Substitutions in a minibinder against an EthD domain-containing protein

The target was an EthD domain-containing protein from Sphingomonadales.

Target sequence: MQIKVIYCLTRKEGISRDSFQTYWRGRHAGLVKERAEAIGMVRYVQSHSYDTAMNGAMAAARGGLDGYDGVMEGWWDSEEQAMAALTSPEGQKAMADLLDDEGEFIDFARSPIFMTHEHVIC

Starting binder sequence: SEAERLEKELIKLAKASKKVTKGQKKKFLKKLKKIVKKLKKLKRKVKKAGDDEDLLRKVILLILQAQLVNFIFQHRMKRVYGDEEYVDIDFSDN

Folding the sequences together gives this model.
């Protein structure tokens, strides 16, 4: 069964959203391209948040939280394939490199990351 | 089942890892080692019985998840506290 990680990103204190998104799309995305095979990730997508009156309205309608600065999604073909790649020496080194780079621009304490099973409805 | 109980224990331990300080590292790893020991014992038992391929696959996966939890936790100790001392845990079939 295909699995997907979702990472809801909040930027570190002291950087603008523009600086965060530039680093994310640039240097970090480049590192992901270099490390994707080692971690077994078969697809990677960045969704960059932007300012619109709709954000406030959608949150207010639900009494909800402010949104994130972006959302990352990563796919593996299966849990078994993901765990095999991530526990390999190459996968562990790649994961460490990615985690270290995330520490340059992501506020870890405010950025949830979690595994999902995707269900296509429409 | 024992696999489901160990899975819940592993999930709970992994959630707790974010609150673990440098001084609590060895206690955390001791708990992880105990879960791994039980998973390896369960793997041997299920493998010997030879009649539940899905259960064997689940137990193997739980051991791999524990291995990932260990790596991420010890990397966090390095990142947050500068703790370069890596503690080996045996995930092998012995």
């Amino acid at each position: 069964m295909q699995i997907k990680v979702i990472y809801c990103l909040t930027r570190k204190e002291g950087i603008s959203r523009d600086s965060f998104q530039t680093y994310w799309r640039g240097r970090h995305a480049g590192l992901v391209k270099e490390r994707a095979e080692a971690i077994g990730m078969v697809r990677y997508v960045q969704s960059h948040s932007y300012d619109t009156a709709m954000n406030g309205a959608m949150a207010a309608a639900r009494g909800g939280l402010d949104g994130y600065d972006g959302v990352m999604e990563g796919w593996w073909d299966s849990e078994e394939q993901a765990m095999a790649a991530l526990t390999s020496p190459e996968g562990q080194k790649a994961m460490a490199d990615l985690l270290d780079d995330e520490g340059e621009f992501i506020d870890f304490a405010r950025s949830p990351i979690f595994m999902t099973h995707e269900h296509v409805i429409c | 089942s024992e696999a489901e109980r160990l899975e819940k224990e592993l999930i709970k331990l992994a959630k707790a890892s974010k609150k673990v300080t440098k001084g609590q590292k060895k206690k955390f790893l001791k708990k992880l080692k105990k879960i791994v020991k039980k998973l390896k014992k369960l793997k041997r038992k299920v493998k010997k019985a030879g009649d539940d391929e899905d259960l064997l696959r689940k137990v193997i996966l739980l051991i791999l998840q524990a291995q990932l939890v260990n790596f991420i936790f010890q990397h966090r100790m390095k990142r947050v506290y500068g703790d370069e001392e890596y503690v080996d845990i045996d995930f092998s079939d012995n």

Binding was never measured, and all structures and outcomes described here were computed predictions.

The first variant put glutamate in place of both Gln24 and Gln65 of the binder. Gln24, on the second helix, had no lasting contact with the target, while Gln65, on the third, hydrogen-bonded to target Glu79. Predicted binding was essentially unchanged, and the starting design remained the parent sequence. Glu24 stayed off the interface, and Glu65 lay near the like charge of target Glu79, which suggested that the hydrogen bond had contributed little.

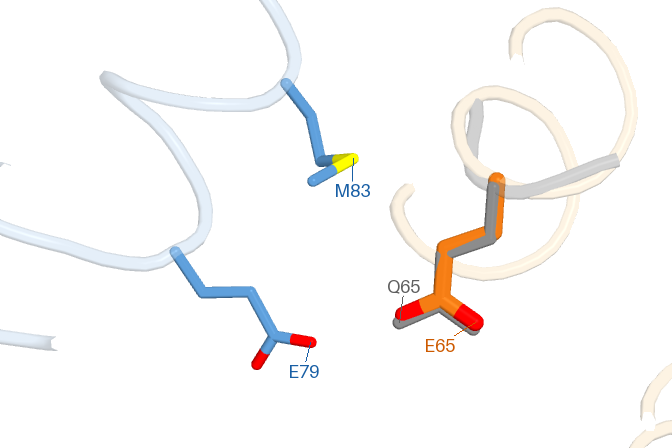
Glutamate in place of Gln65 near target Glu79 and Met83, with the old side chain gray, the new one orange and target residues blue. These views use one predicted model apiece and draw its polar contacts as dashes; a bond that most other predictions lack is treated as absent in the text.

The next variant had tyrosine in place of Leu61 and leucine in place of Gln67, both on the binder's third helix. Leu61 had rested against target Glu79 and Met83, and Gln67 against target Thr87. Predicted binding was far weaker, and the pair was dropped. The binder could not be placed reliably on the target, so no contacts explained the loss.

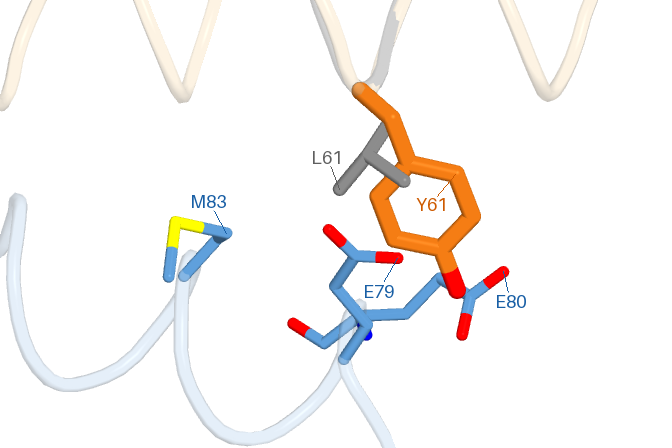
Tyrosine in place of Leu61, overlaid on the parent's pose, with target Glu79, Glu80 and Met83.

Lysine was then tried in place of binder Leu64, a third-helix residue that touched target Met83 and Thr87. This variant was predicted to bind more tightly and became the parent sequence. Lys64 kept only the Met83 contact, so the gain had no obvious source. Lysine may have suited a partly exposed site, with its carbon chain against the methionine and its charge in water.

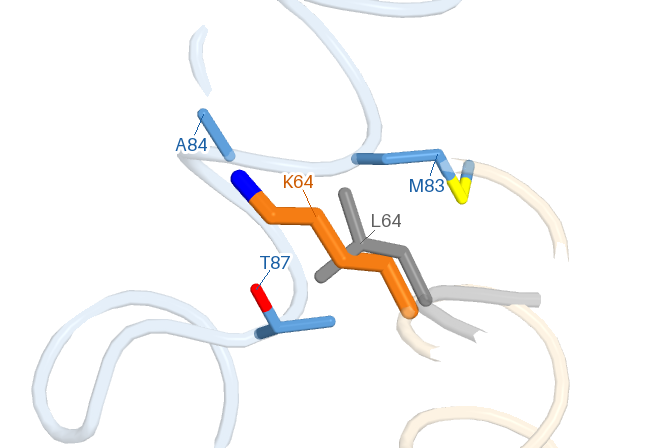
Lysine in place of Leu64, with target Met83, Ala84 and Thr87.

Tyrosine in place of binder Gln67 came together with aspartate in place of Arg79, farther along the same helix. Gln67 lay against target Thr87, and Arg79, originally salt-bridged to target Asp100, now leaned on target Phe108. The variant was predicted to bind much more weakly and was discarded. Tyr67 kept Thr87 and hydrogen-bonded to target Gln92, and binder Leu68 also reached Thr87, but Asp79 sat close to target Asp100. Repulsion between the acids was a plausible cause, although neither substitution was tested alone.

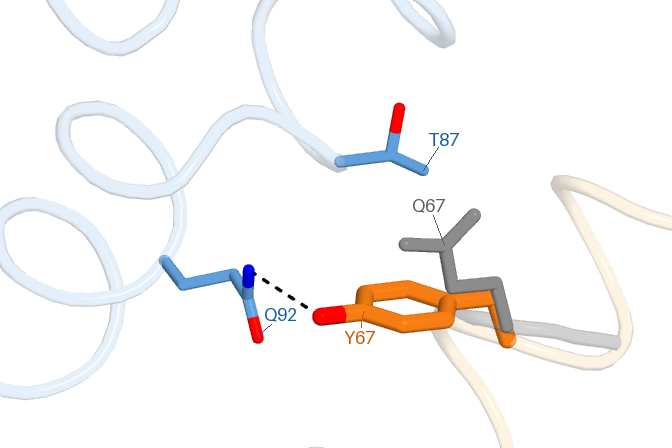
Tyrosine in place of Gln67, with target Thr87 and Gln92.

Another variant had phenylalanine in place of binder Lys64, which touched target Met83. Predicted binding fell sharply, so lysine stayed. Phe64 contacted target Met83 and Thr87, and binder Leu61 picked up target Glu80. The added contacts did not account for the loss, but a rigid ring may have fitted this site less well than a flexible, charged chain.

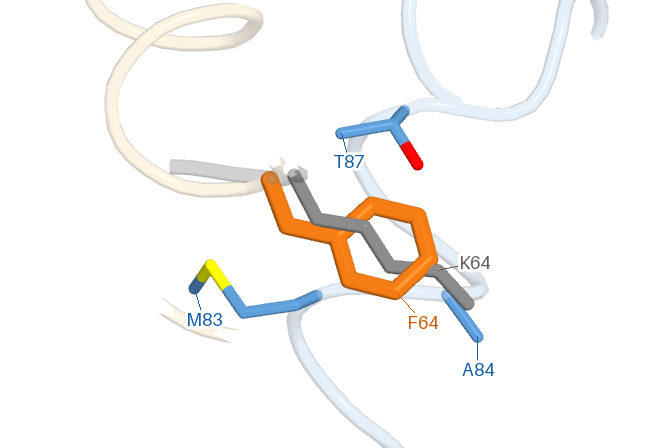
Phenylalanine in place of Lys64, with target Met83, Ala84 and Thr87.

Proline went in place of binder Gln65, the hydrogen-bond partner of target Glu79. Predicted binding was much weaker, and the parent sequence was retained. Pro65 lay against target Met83, while binder Leu61 left Met83 and gained target Glu80. Proline lacks the backbone amide hydrogen that a helix relies on, so it probably distorted the binding helix.

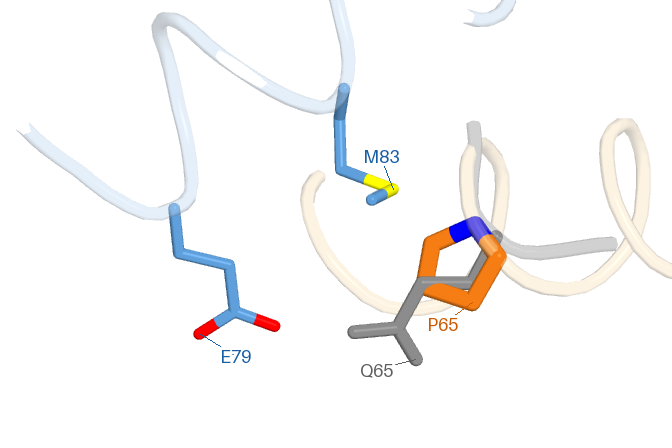
Proline in place of Gln65, with target Glu79 and Met83.

Asparagine was put in place of binder Phe71, whose ring lay across target Gln92, Met95 and Ala96. The variant was predicted to bind more weakly and was not kept. Asn71 touched only Gln92, forming a hydrogen bond that apparently could not make up for the lost nonpolar contact with Met95 and Ala96.

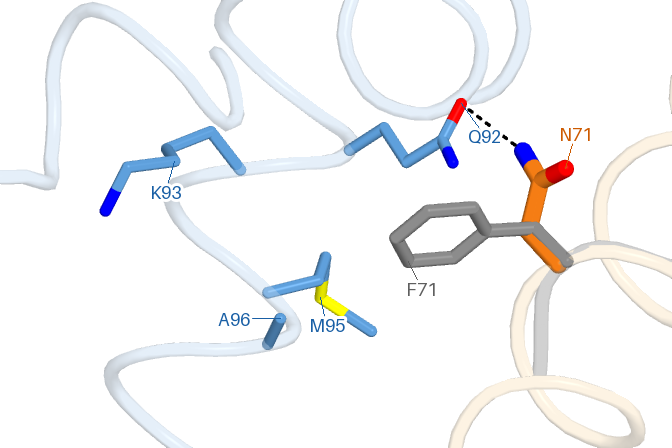
Asparagine in place of Phe71, with target Gln92, Lys93, Met95 and Ala96.

Next came phenylalanine in place of binder His75, which contacted target Ala96 and Leu99 and hydrogen-bonded to target Asp100. Predicted binding weakened, and histidine stayed. Phe75 kept both nonpolar contacts but could not bond to Asp100, and binder Phe71 lost touch with Ala96. The site seemed to favor a ring that also carried a hydrogen-bond donor.

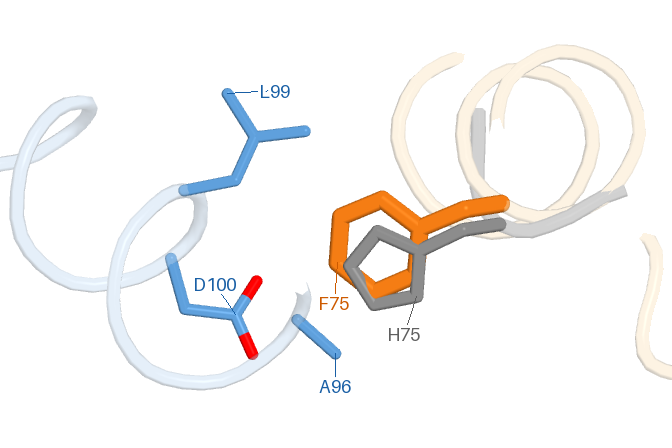
Phenylalanine in place of His75, with target Ala96, Leu99 and Asp100.

Phenylalanine was also tried in place of binder Leu68, which sat mid-interface among target Met83, Leu86 and Met95. Predicted binding was stronger, and the substitution joined Lys64 in the parent sequence. Phe68 met the same residues, so the larger ring probably filled this hydrophobic patch more completely, with the flexible methionines adapting around it.

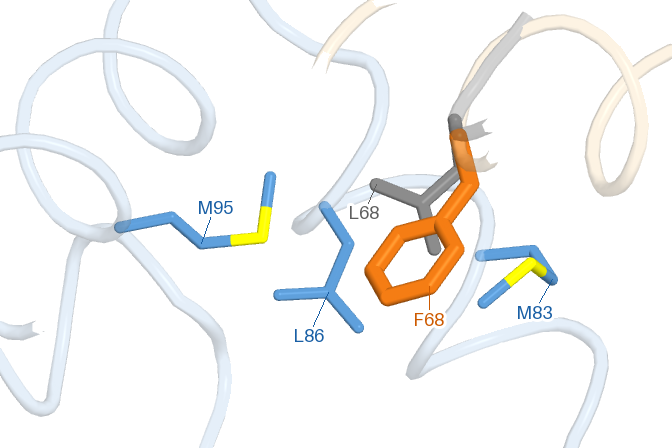
Phenylalanine in place of Leu68, with target Met83, Leu86 and Met95.

The following variant had lysine in place of binder Gln67, which rested on target Thr87. It was predicted to bind about as tightly as the parent sequence and was not adopted. Lys67 kept that contact and hydrogen-bonded to the Thr87 backbone, a bond that may have been worth little in competition with water.

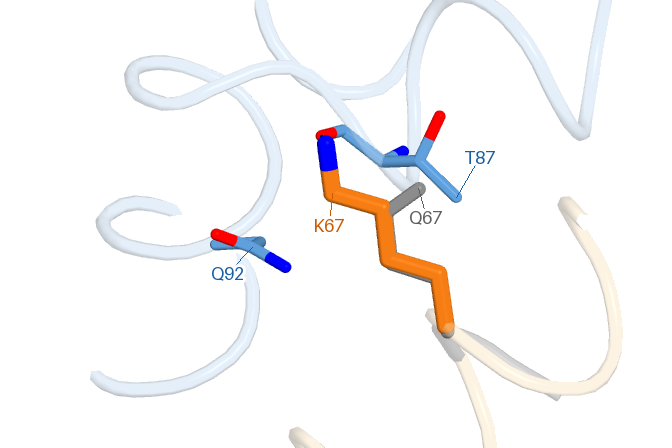
Lysine in place of Gln67, with target Thr87 and Gln92.

Phenylalanine in place of binder Gln65 was combined with leucine in place of Ile72. Gln65 had bonded to target Glu79 and touched Met83, while Ile72 only grazed target Met95. Predicted binding strengthened, and both substitutions entered the parent sequence. Phe65 lay against Glu79 and Met83, and Leu72 brushed target Met95 and Leu99. Binder Leu61 also gained target Glu80, and binder Lys64 gained target Thr87. Broader packing around the new ring was a likely reason, though the two substitutions' shares were not separated.

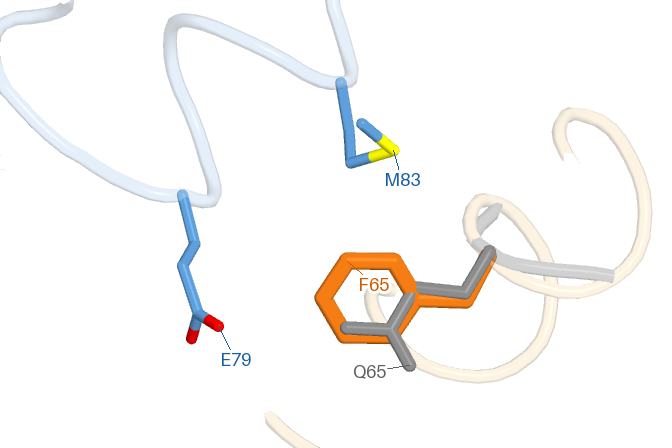
Phenylalanine in place of Gln65, with target Glu79 and Met83.

Alanine then went in place of binder Leu61, which contacted target Glu79, Glu80 and Met83. The variant was predicted to bind far more weakly, so leucine was retained. Ala61 made no lasting contact, binder Lys64 came away from target Met83 and Thr87, and binder Phe65 lost target Glu79. Leucine therefore appeared to seat this whole end of the helix.

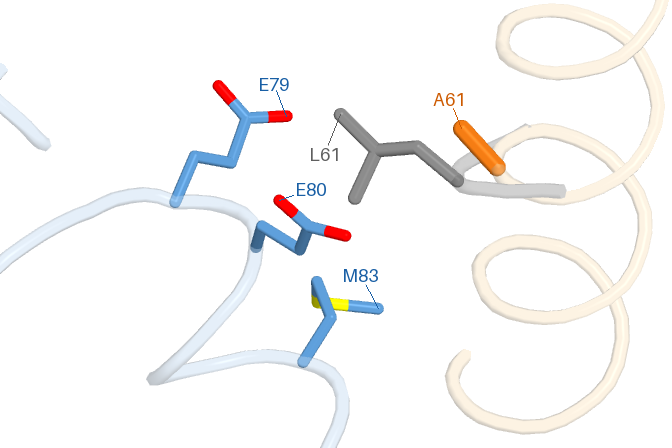
Alanine in place of Leu61, with target Glu79, Glu80 and Met83.

A further variant had leucine in place of binder Phe68 and phenylalanine in place of Leu72. Phe68 had covered target Met83, Leu86 and Met95, and Leu72 had lightly touched target Met95 and Leu99. Predicted binding was weaker, and the swap was set aside. Leu68 kept the patch and added target Thr87, and Phe72 met Met95 and Leu99 more fully, but binder Phe65 lost target Glu79. Given the earlier gain from Phe68, a ring one turn along probably could not compensate for its removal.

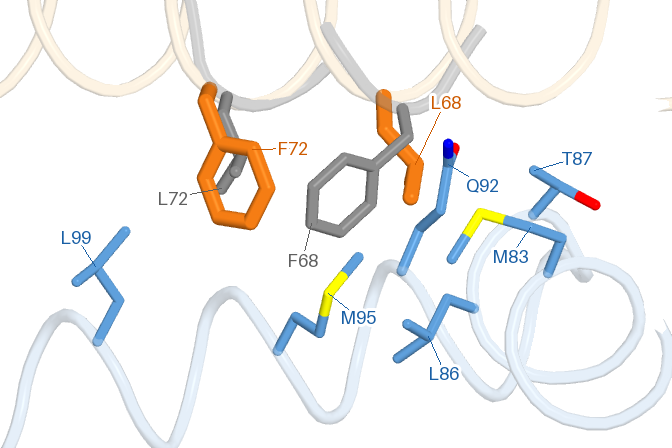
Leucine in place of Phe68 and phenylalanine in place of Leu72, with target Met83, Leu86, Thr87, Gln92, Met95 and Leu99.

Alanine was tried in place of binder Phe65, which lay over target Glu79 and Met83. This weakened predicted binding, and phenylalanine stayed. Ala65 scarcely reached Met83, and binder Lys64 lost target Thr87. Because alanine suits helices well, the loss most likely reflected the missing ring's own packing.

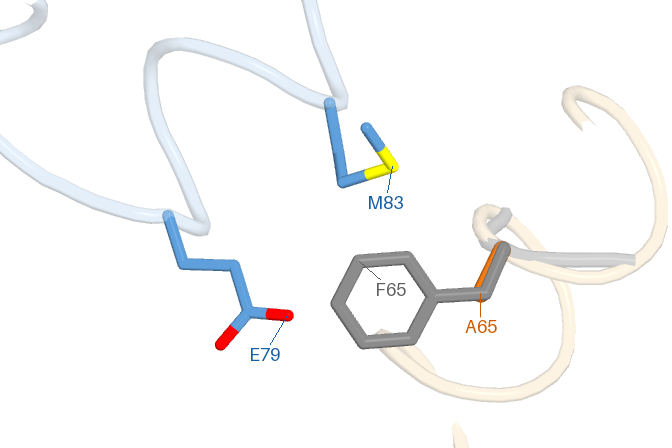
Alanine in place of Phe65, with target Glu79 and Met83.

Glutamate was put in place of binder Phe71, which by then contacted target Gln92 and Met95. The variant was predicted to bind more weakly and was dropped. Like asparagine before it, Glu71 touched and hydrogen-bonded to Gln92 but gave up Met95, and binder Lys64 also lost target Thr87. This again pointed to a need for nonpolar surface here.

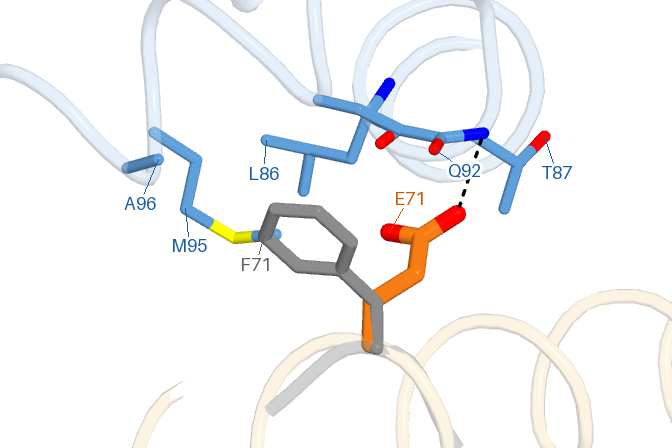
Glutamate in place of Phe71, with target Leu86, Thr87, Gln92, Met95 and Ala96.

Phenylalanine in place of binder Leu61 was paired with histidine in place of Arg79. Leu61 had touched target Glu79, Glu80 and Met83, and Arg79 target Phe108. Predicted binding was far weaker, and neither substitution was kept. Both new residues retained those partners, and binder Lys78 formed a salt bridge with target Asp100. However, binder Lys64 lost target Met83 and Thr87, and binder Phe65 lost target Glu79. The same losses had followed Ala61, hinting that the ring unseated the helix, although His79 may have contributed.

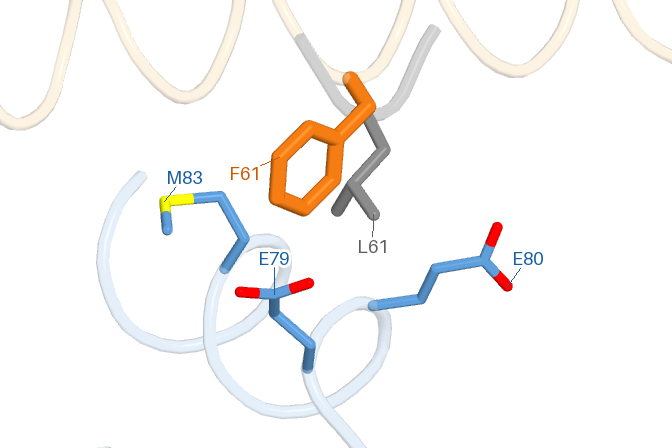
Phenylalanine in place of Leu61, with target Glu79, Glu80 and Met83.

The best design overall carried Lys64, Phe65, Phe68 and Leu72, and was predicted to bind far more tightly than the starting binder.

Final binder sequence: SEAERLEKELIKLAKASKKVTKGQKKKFLKKLKKIVKKLKKLKRKVKKAGDDEDLLRKVILLIKFAQFVNFLFQHRMKRVYGDEEYVDIDFSDN

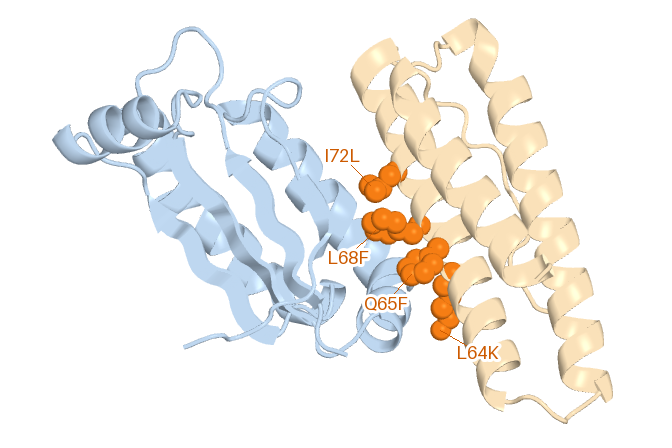
The whole final complex, with the target pale blue, the binder pale orange and side chains that differ from the start as orange spheres.

The predictions favored a binder helix presenting a mostly nonpolar face to target Met83, Leu86 and Met95. On the binder, that meant leucine at 61 and phenylalanine at 65, 68 and 71, flanked by a flexible lysine at 64 and a histidine at 75 that could bond to target Asp100. Position 67 accepted glutamine or lysine, and Leu72 made only light contact. At the ends of the modelled interface, binder Arg57 formed a salt bridge with target Glu80 and binder Arg79 lay against target Phe108, though neither was tested alone.

The predictions disfavored proline within the helix, alanine at 61 or 65, polar residues at 71, and phenylalanine at 64 or 75. Aromatic rings at 61 and an acid near target Asp100 also looked unfavorable, but only on the evidence of paired substitutions.